Side-chain replacements in a nanobody against a Shewanella CesT-family protein

The target, a Shewanella protein of the Tir chaperone (CesT) family, or possibly one domain of it: MSEQYKQAISSLYKALSLTMPEIEKITSLQIGEQVAHITEHPEGQLLMFSDIGVIDNFNLTELLKLNMFSQSVYKPVIGLDTHSNSAVIWSRQSLSNGASELVYQQLEQLSQASDIAIDSVKEGAVVITEPSFDVNRFRV

The starting nanobody: QVQLQESGGGLVQAGGSLRLSCAASGSIPGIILTTWYRQAPGKQREWVATMILNWLTMYASSVEGRFTLSRDNAKNTVYLQMNSLKPEDTAVYYCNLMTYKDEYWGQGTQVTVSS

Modelled complex:
């Protein structure tokens, strides 16, 4: 665990006005109804991720919209395991000197995207059973 | 105390394949990251591949497309399938597990790729 990572986590806790515990290799924060996990992995990379849970096939279109190309360096990505229909939202950036505000922005964007994804799962259970989820361009 | 044990290493010719296994001697609840590292003589330990929350995989660019992580939930074992092996892949390979609080290391398994 690098000193840059420890500084980033320390700055994050200060920005959130939270009492900082002893810094472990994985930091877990409750963000709304979800838990965000933060770690340095691989070395020199700041990884954040949150388990979105099991999703059904009718929510895939809304989740794919969240993966659209963005100019934001910290835009999170949604990964899906098609066997279990489990989903994780994640983002990663390089650690650098003075990265403390970048860590906050990364977490904020992860939290915002996670909220949208969760809301889509709760509200986006479409009663339509048509094959509207035939996403030919994403079949690889 | 729970121990990790790697297996499946050995000597193989370039272009060959090996499958490494990582098994725990007991139950480890709450695994968040399962990672393979490797270390060649005289070099620093290098990240190879990671499985997040039992399924999401990431690979170092040097092995992407050649190495594949997988998990056998019935055996509680993580595998690293290594294809199209190169002499540069020669190293001791280490398995690492991280939970919220704890980190576990295996003792390593030697992989030697002859030219």

Numbering ran sequentially along each chain, with no antibody scheme. The site lay mostly on target strands, where hydrophobic F49, V88 and W90 were accompanied by polar H37, H41, D51 and S86, and it extended to a target loop carrying E24, K25 and I26. At the start, the binder's CDR1 covered target I26, H41 and F49, its CDR2 stretched from target H41 to V88 and W90, and its CDR3 lay by the loop. All structures and binding outcomes here were predicted by a model, and none was measured. Each mutant was built on and compared with the best design so far, called the reference.

I32V+I52P ranked far worse than the starting design. Binder I32 in CDR1 had rested against target I26 and F49, and I52 in CDR2 against the same phenylalanine, but the mutant could not be placed reliably. Proline may have distorted the CDR2 backbone, although its effect could not be separated from that of the shorter valine.

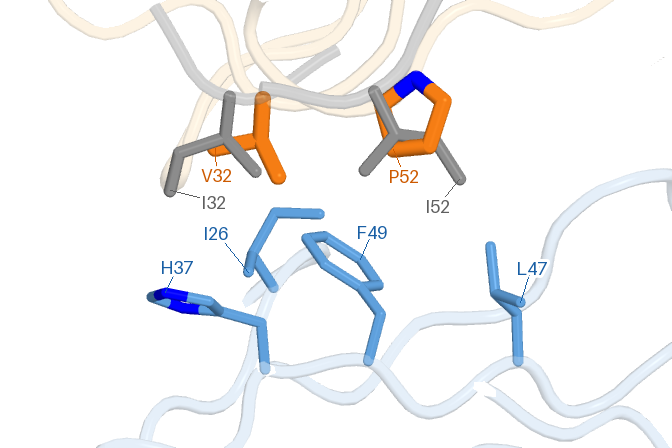
I32V+I52P near target I26, H37, L47 and F49, with old side chains gray, new ones orange and target residues blue. Dashes in these pictures mark polar contacts in a single prediction; a bond that most other predictions lack is treated as absent in the text.

With W55Q, computed binding went up. The CDR2 tryptophan had spread across target G79 to D81 and S86 to V88. Glutamine kept the contact with target V88 and made hydrogen bonds to target D51 and S86, while binder L56 gained contact with target G79. An amide apparently suited this partly polar patch better than a large ring. This mutant became the reference.

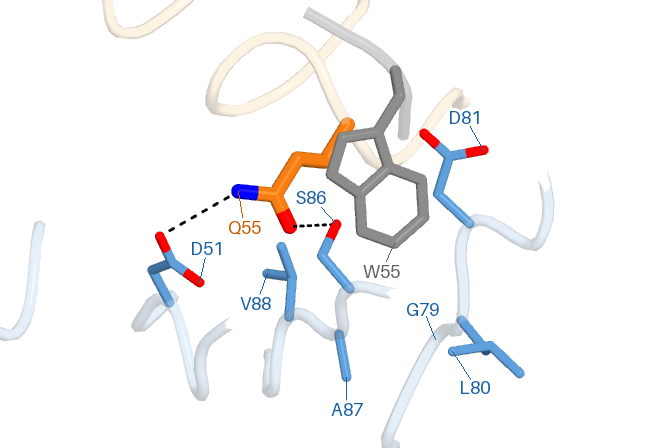
W55Q among target D51, G79, D81, S86 and V88.

M98F sent computed binding sharply down. Methionine in CDR3 had lain against target K25 and I26, whereas phenylalanine found no stable partner. The binder shifted, losing the contact of L33 with target H41, the hydrogen bond from Q55 to target D51 and the salt bridge from E103 to target K25. A rigid ring probably could not fit where the flexible chain had.

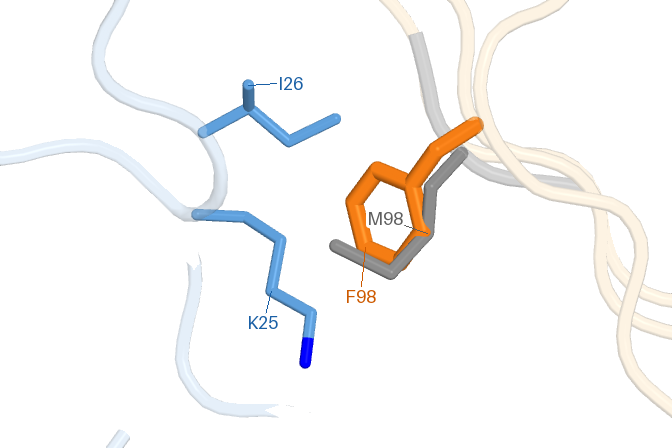
M98F beside target K25 and I26.

L33F+L53F ranked about level with the reference and was not kept. In CDR1, position 33 stayed on target F49 but exchanged target H41 for I26 and H37. In CDR2, position 53 retained target F49, D51 and V88 and added D81. The binder sat differently, so the rings seemed to produce an alternative fit with no net advantage.

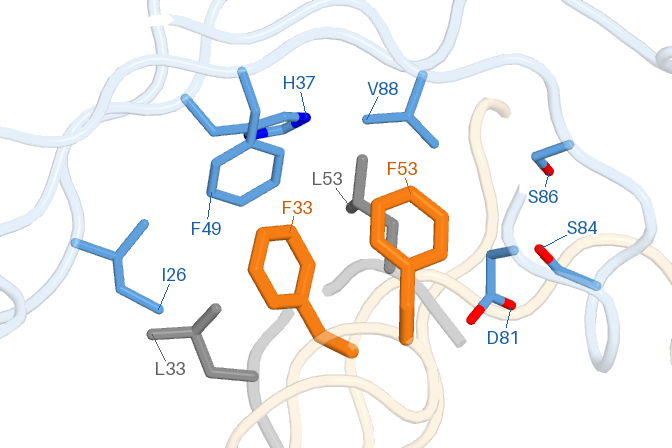
L33F+L53F with target I26, H37, F49, D81 and V88.

For L56D+Y100F, computed binding fell steeply. Binder L56 had touched target G79, V88 and W90, and Y100 in CDR3 had touched target S28; the mutant had no dependable binding position. Putting a carboxylate on a hydrophobic patch was a plausible cause, but loss of the tyrosine hydroxyl was not tested alone.

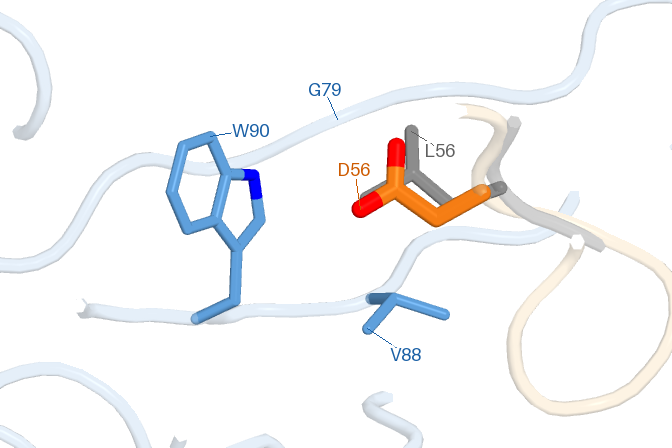
L56D overlaid on the earlier design's pose, with target G79, V88 and W90.

I32L+L33F ranked far below the reference. These CDR1 neighbours had together covered target I26, H41 and F49, and after their replacement no convincing complex emerged. Since F33 had been tolerated alongside F53, its effect seemed to depend on the surrounding side chains, with crowding next to L32 one possibility.

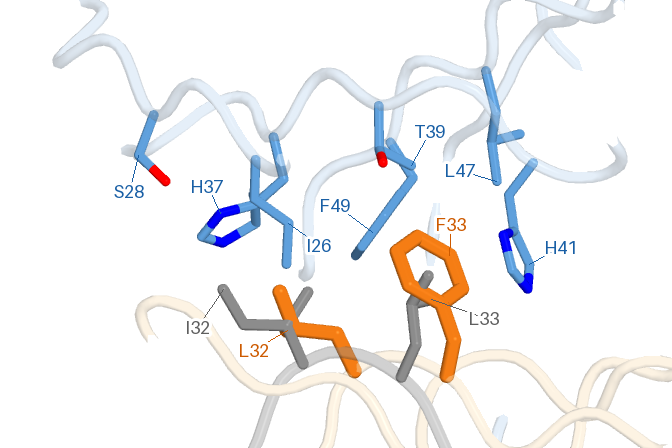
I32L+L33F facing target I26, H37, H41 and F49.

Q55W+M98E lowered computed binding greatly. It removed the amide that bonded to target D51 and S86 and the methionine that lay on target K25 and I26, leaving the binder's placement uncertain. Tryptophan had been compatible with a defined interface in the starting design, which pointed to glutamate as an added liability. Despite the nearby lysine, a charge was probably a poor substitute for nonpolar packing.

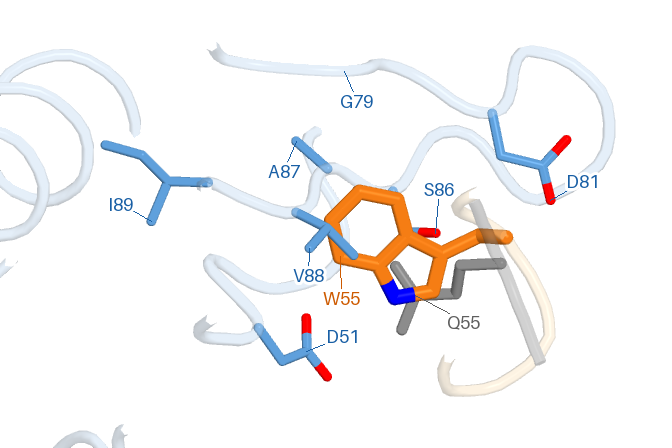
Q55W overlaid on the earlier design's pose, near target D51, D81, S86 and V88.

I32L+T50G ranked much worse. Leucine kept position 32 on target I26 and F49 and added H37, but glycine gave up the hydrogen bond and packing that T50 in CDR2 had supplied to target H41. New contacts appeared, including a hydrogen bond from binder T35 to that histidine and packing of binder M58 on target W90. They apparently did not make up for the threonine, and glycine may also have loosened the backbone.

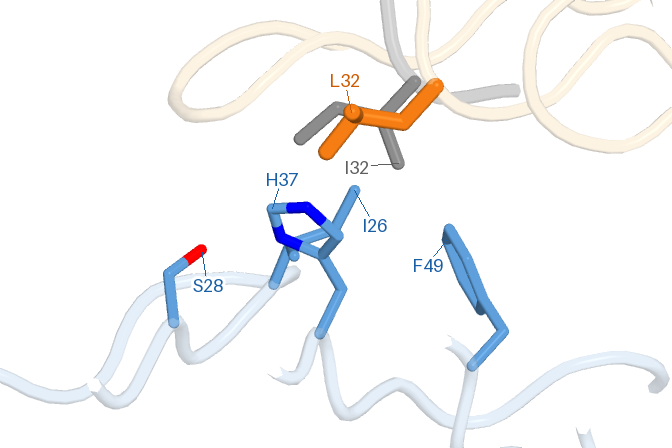
I32L next to target I26, S28, H37 and F49.

I32L+I52L ranked better, and both replacements joined Q55 in the reference. Binder L32 again reached target H37 as well as I26 and F49, while L52 stayed on target F49. Binder Q55 lost its hydrogen bond to target D51. Moving the side-chain branch points may have improved the hydrophobic fit, though neither replacement could be credited alone. The result also suggested that the earlier I32L mutants had suffered from their partner replacements.

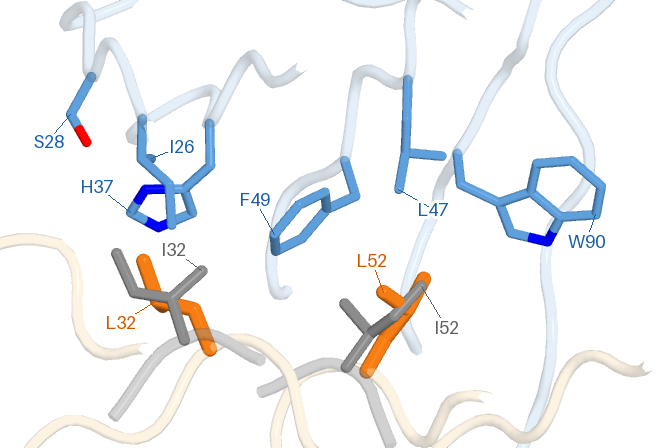
I32L+I52L with target I26, H37, F49 and W90.

Computed binding rose with M58V+Y100K. Binder M58 in CDR2 had only grazed target L47 and R92, whereas valine settled against target W90. Binder Y100 had made only marginal contact around the target loop; lysine formed a salt bridge with target E24, touched S28 and made backbone-to-backbone hydrogen bonds with target K25 and I26. Elsewhere, binder L33 gained target I26, binder L52 gained target W90, and the framework hydrogen bond to target H41 passed from W47 to Y37. Both loosely engaged positions had found definite partners, so either could have contributed. The pair was carried into the reference.

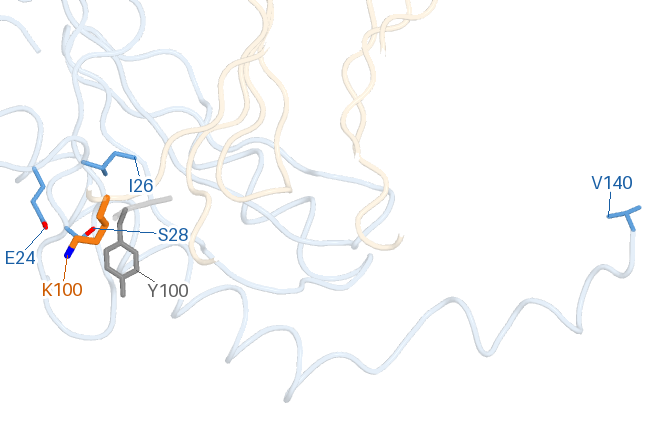
Y100K near target E24, I26 and S28.

L32F+L52P ranked far worse than this new reference. Binder L32 had been in contact with target I26 and H37, and L52 with target F49, V88 and W90, but the mutant gave no trustworthy arrangement. Proline at 52 had again accompanied a large loss, consistent with a backbone problem, although the bulk of F32 could also have mattered.

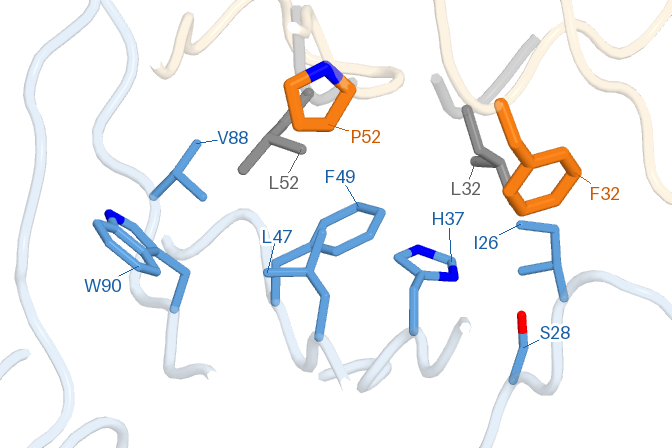
L32F+L52P among target I26, H37, F49, V88 and W90.

With L33M+D102Y, computed binding went down. Methionine preserved the leucine's contacts with target I26, H41 and F49 and added T39, while position 102 in CDR3 only brushed target K25 before and after. Binder L52 lost contact with target W90, which may have contributed, but the contacts did not clearly explain the result.

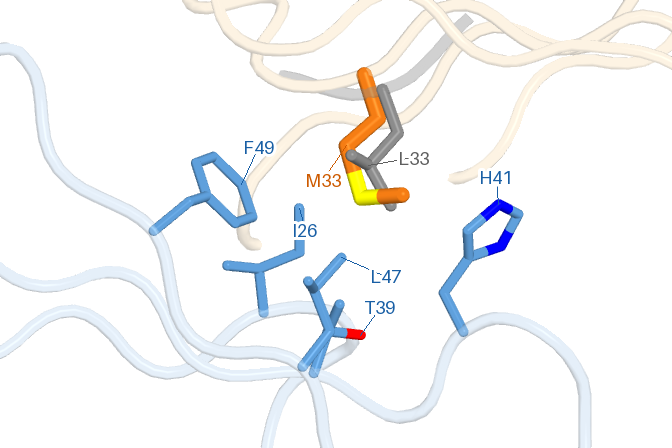
L33M against target I26, T39, H41 and F49.

L33F+M98R produced a large drop in computed binding. Binder L33 and M98 had both leaned on target I26, and without them no reliable pose was found. Arginine may have been repelled by target K25, or simply have packed poorly, as glutamate and phenylalanine seemed to at this position. The share due to F33 remained unknown.

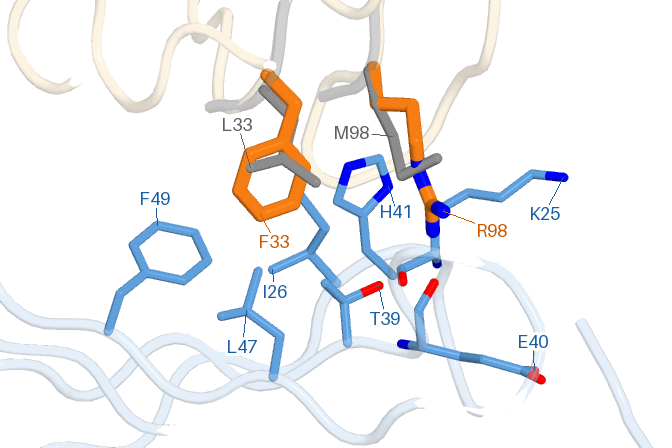
L33F+M98R overlaid on the earlier design's pose, with target K25, I26, H41 and F49.

T50Q+L53K ranked far lower. Glutamine made hydrogen bonds to target H41 and R92, and lysine formed a salt bridge with target D51. However, the threonine's packing on target H41 and the leucine's on target F49 and V88 were gone. Polar groups must shed water to pair up, and these new bonds probably repaid less than the lost packing had provided.

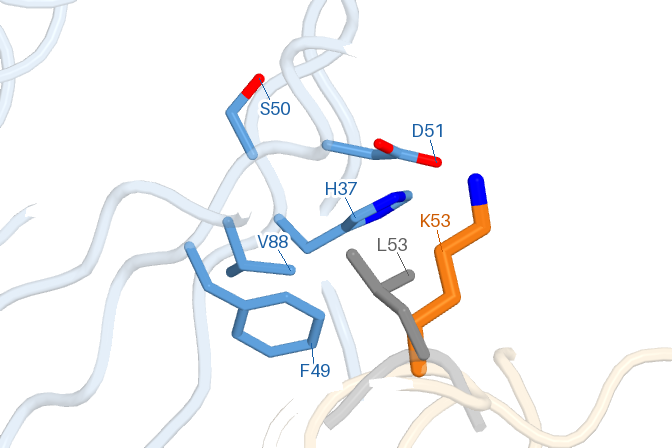
L53K beside target F49, D51 and V88.

Computed binding also went far down for L32R+L53V. Arginine kept target I26 but lost H37, and valine kept target F49 but no longer reached D51 or V88. Binder L33 came away from target I26, and binder L52 from target F49. A charged residue and a shortened one together appeared to thin the hydrophobic centre of the interface.

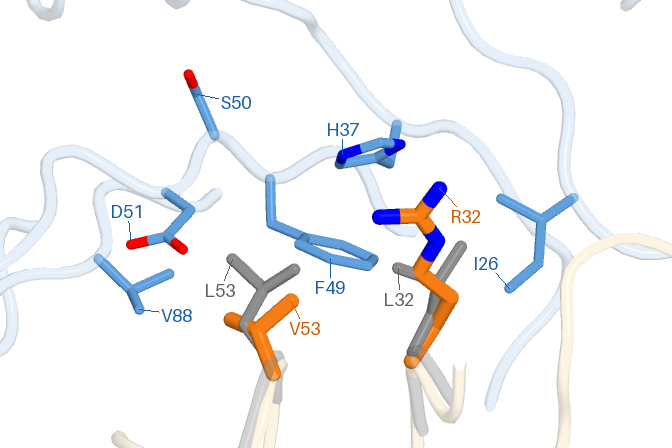
L32R+L53V with target I26, H37, F49, D51 and V88.

L33T+L52I ranked much worse than the reference. The two leucines had between them covered target I26, H41, F49, V88 and W90, and the mutant's position on the target was left unresolved. Isoleucine at 52 had supported an interface in earlier designs, so the smaller, more polar T33 was the likelier cause, though it was not isolated.

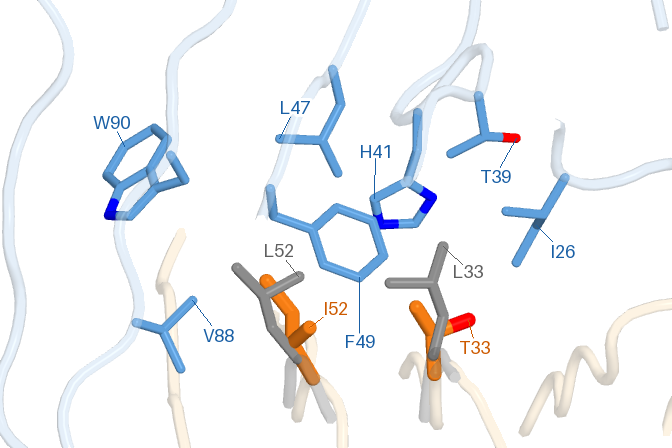
L33T+L52I overlaid on the earlier design's pose, near target I26, H41, F49 and W90.

The best design was I32L+I52L+W55Q+M58V+Y100K. It ranked far better than the start, and its interface was predicted with confidence.

Its sequence: QVQLQESGGGLVQAGGSLRLSCAASGSIPGILLTTWYRQAPGKQREWVATMLLNQLTVYASSVEGRFTLSRDNAKNTVYLQMNSLKPEDTAVYYCNLMTKKDEYWGQGTQVTVSS

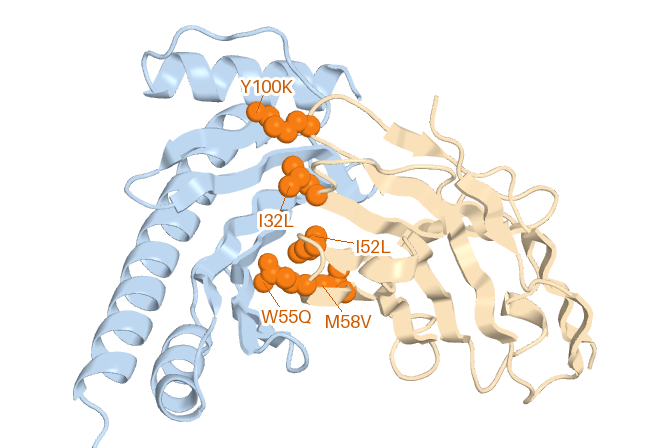
The whole final complex, with the target pale blue, the binder pale orange and the side chains that differ from the start as orange spheres.

Overall, the predictions favored medium-sized aliphatic side chains over target I26, F49, V88 and W90: leucines at binder positions 32, 33, 52, 53 and 56, valine at 58 and flexible methionine at 98. Around these, they favored polar groups with specific partners. Binder Q55 served target D51 and S86, binder T50 and Y37 held target H41, and binder K100 and E103 paired with target E24 and K25, respectively. Only the preferences for glutamine over tryptophan at 55 and methionine over phenylalanine at 98 came from single replacements; the rest were inferred from pairs and contacts.

With that limit, the predictions favored avoiding proline at 52, glycine at 50, a ring or a charge at 98, and charged or shorter side chains in place of the central leucines. New hydrogen bonds and salt bridges accompanied better computed binding when the central hydrophobic packing was kept as well.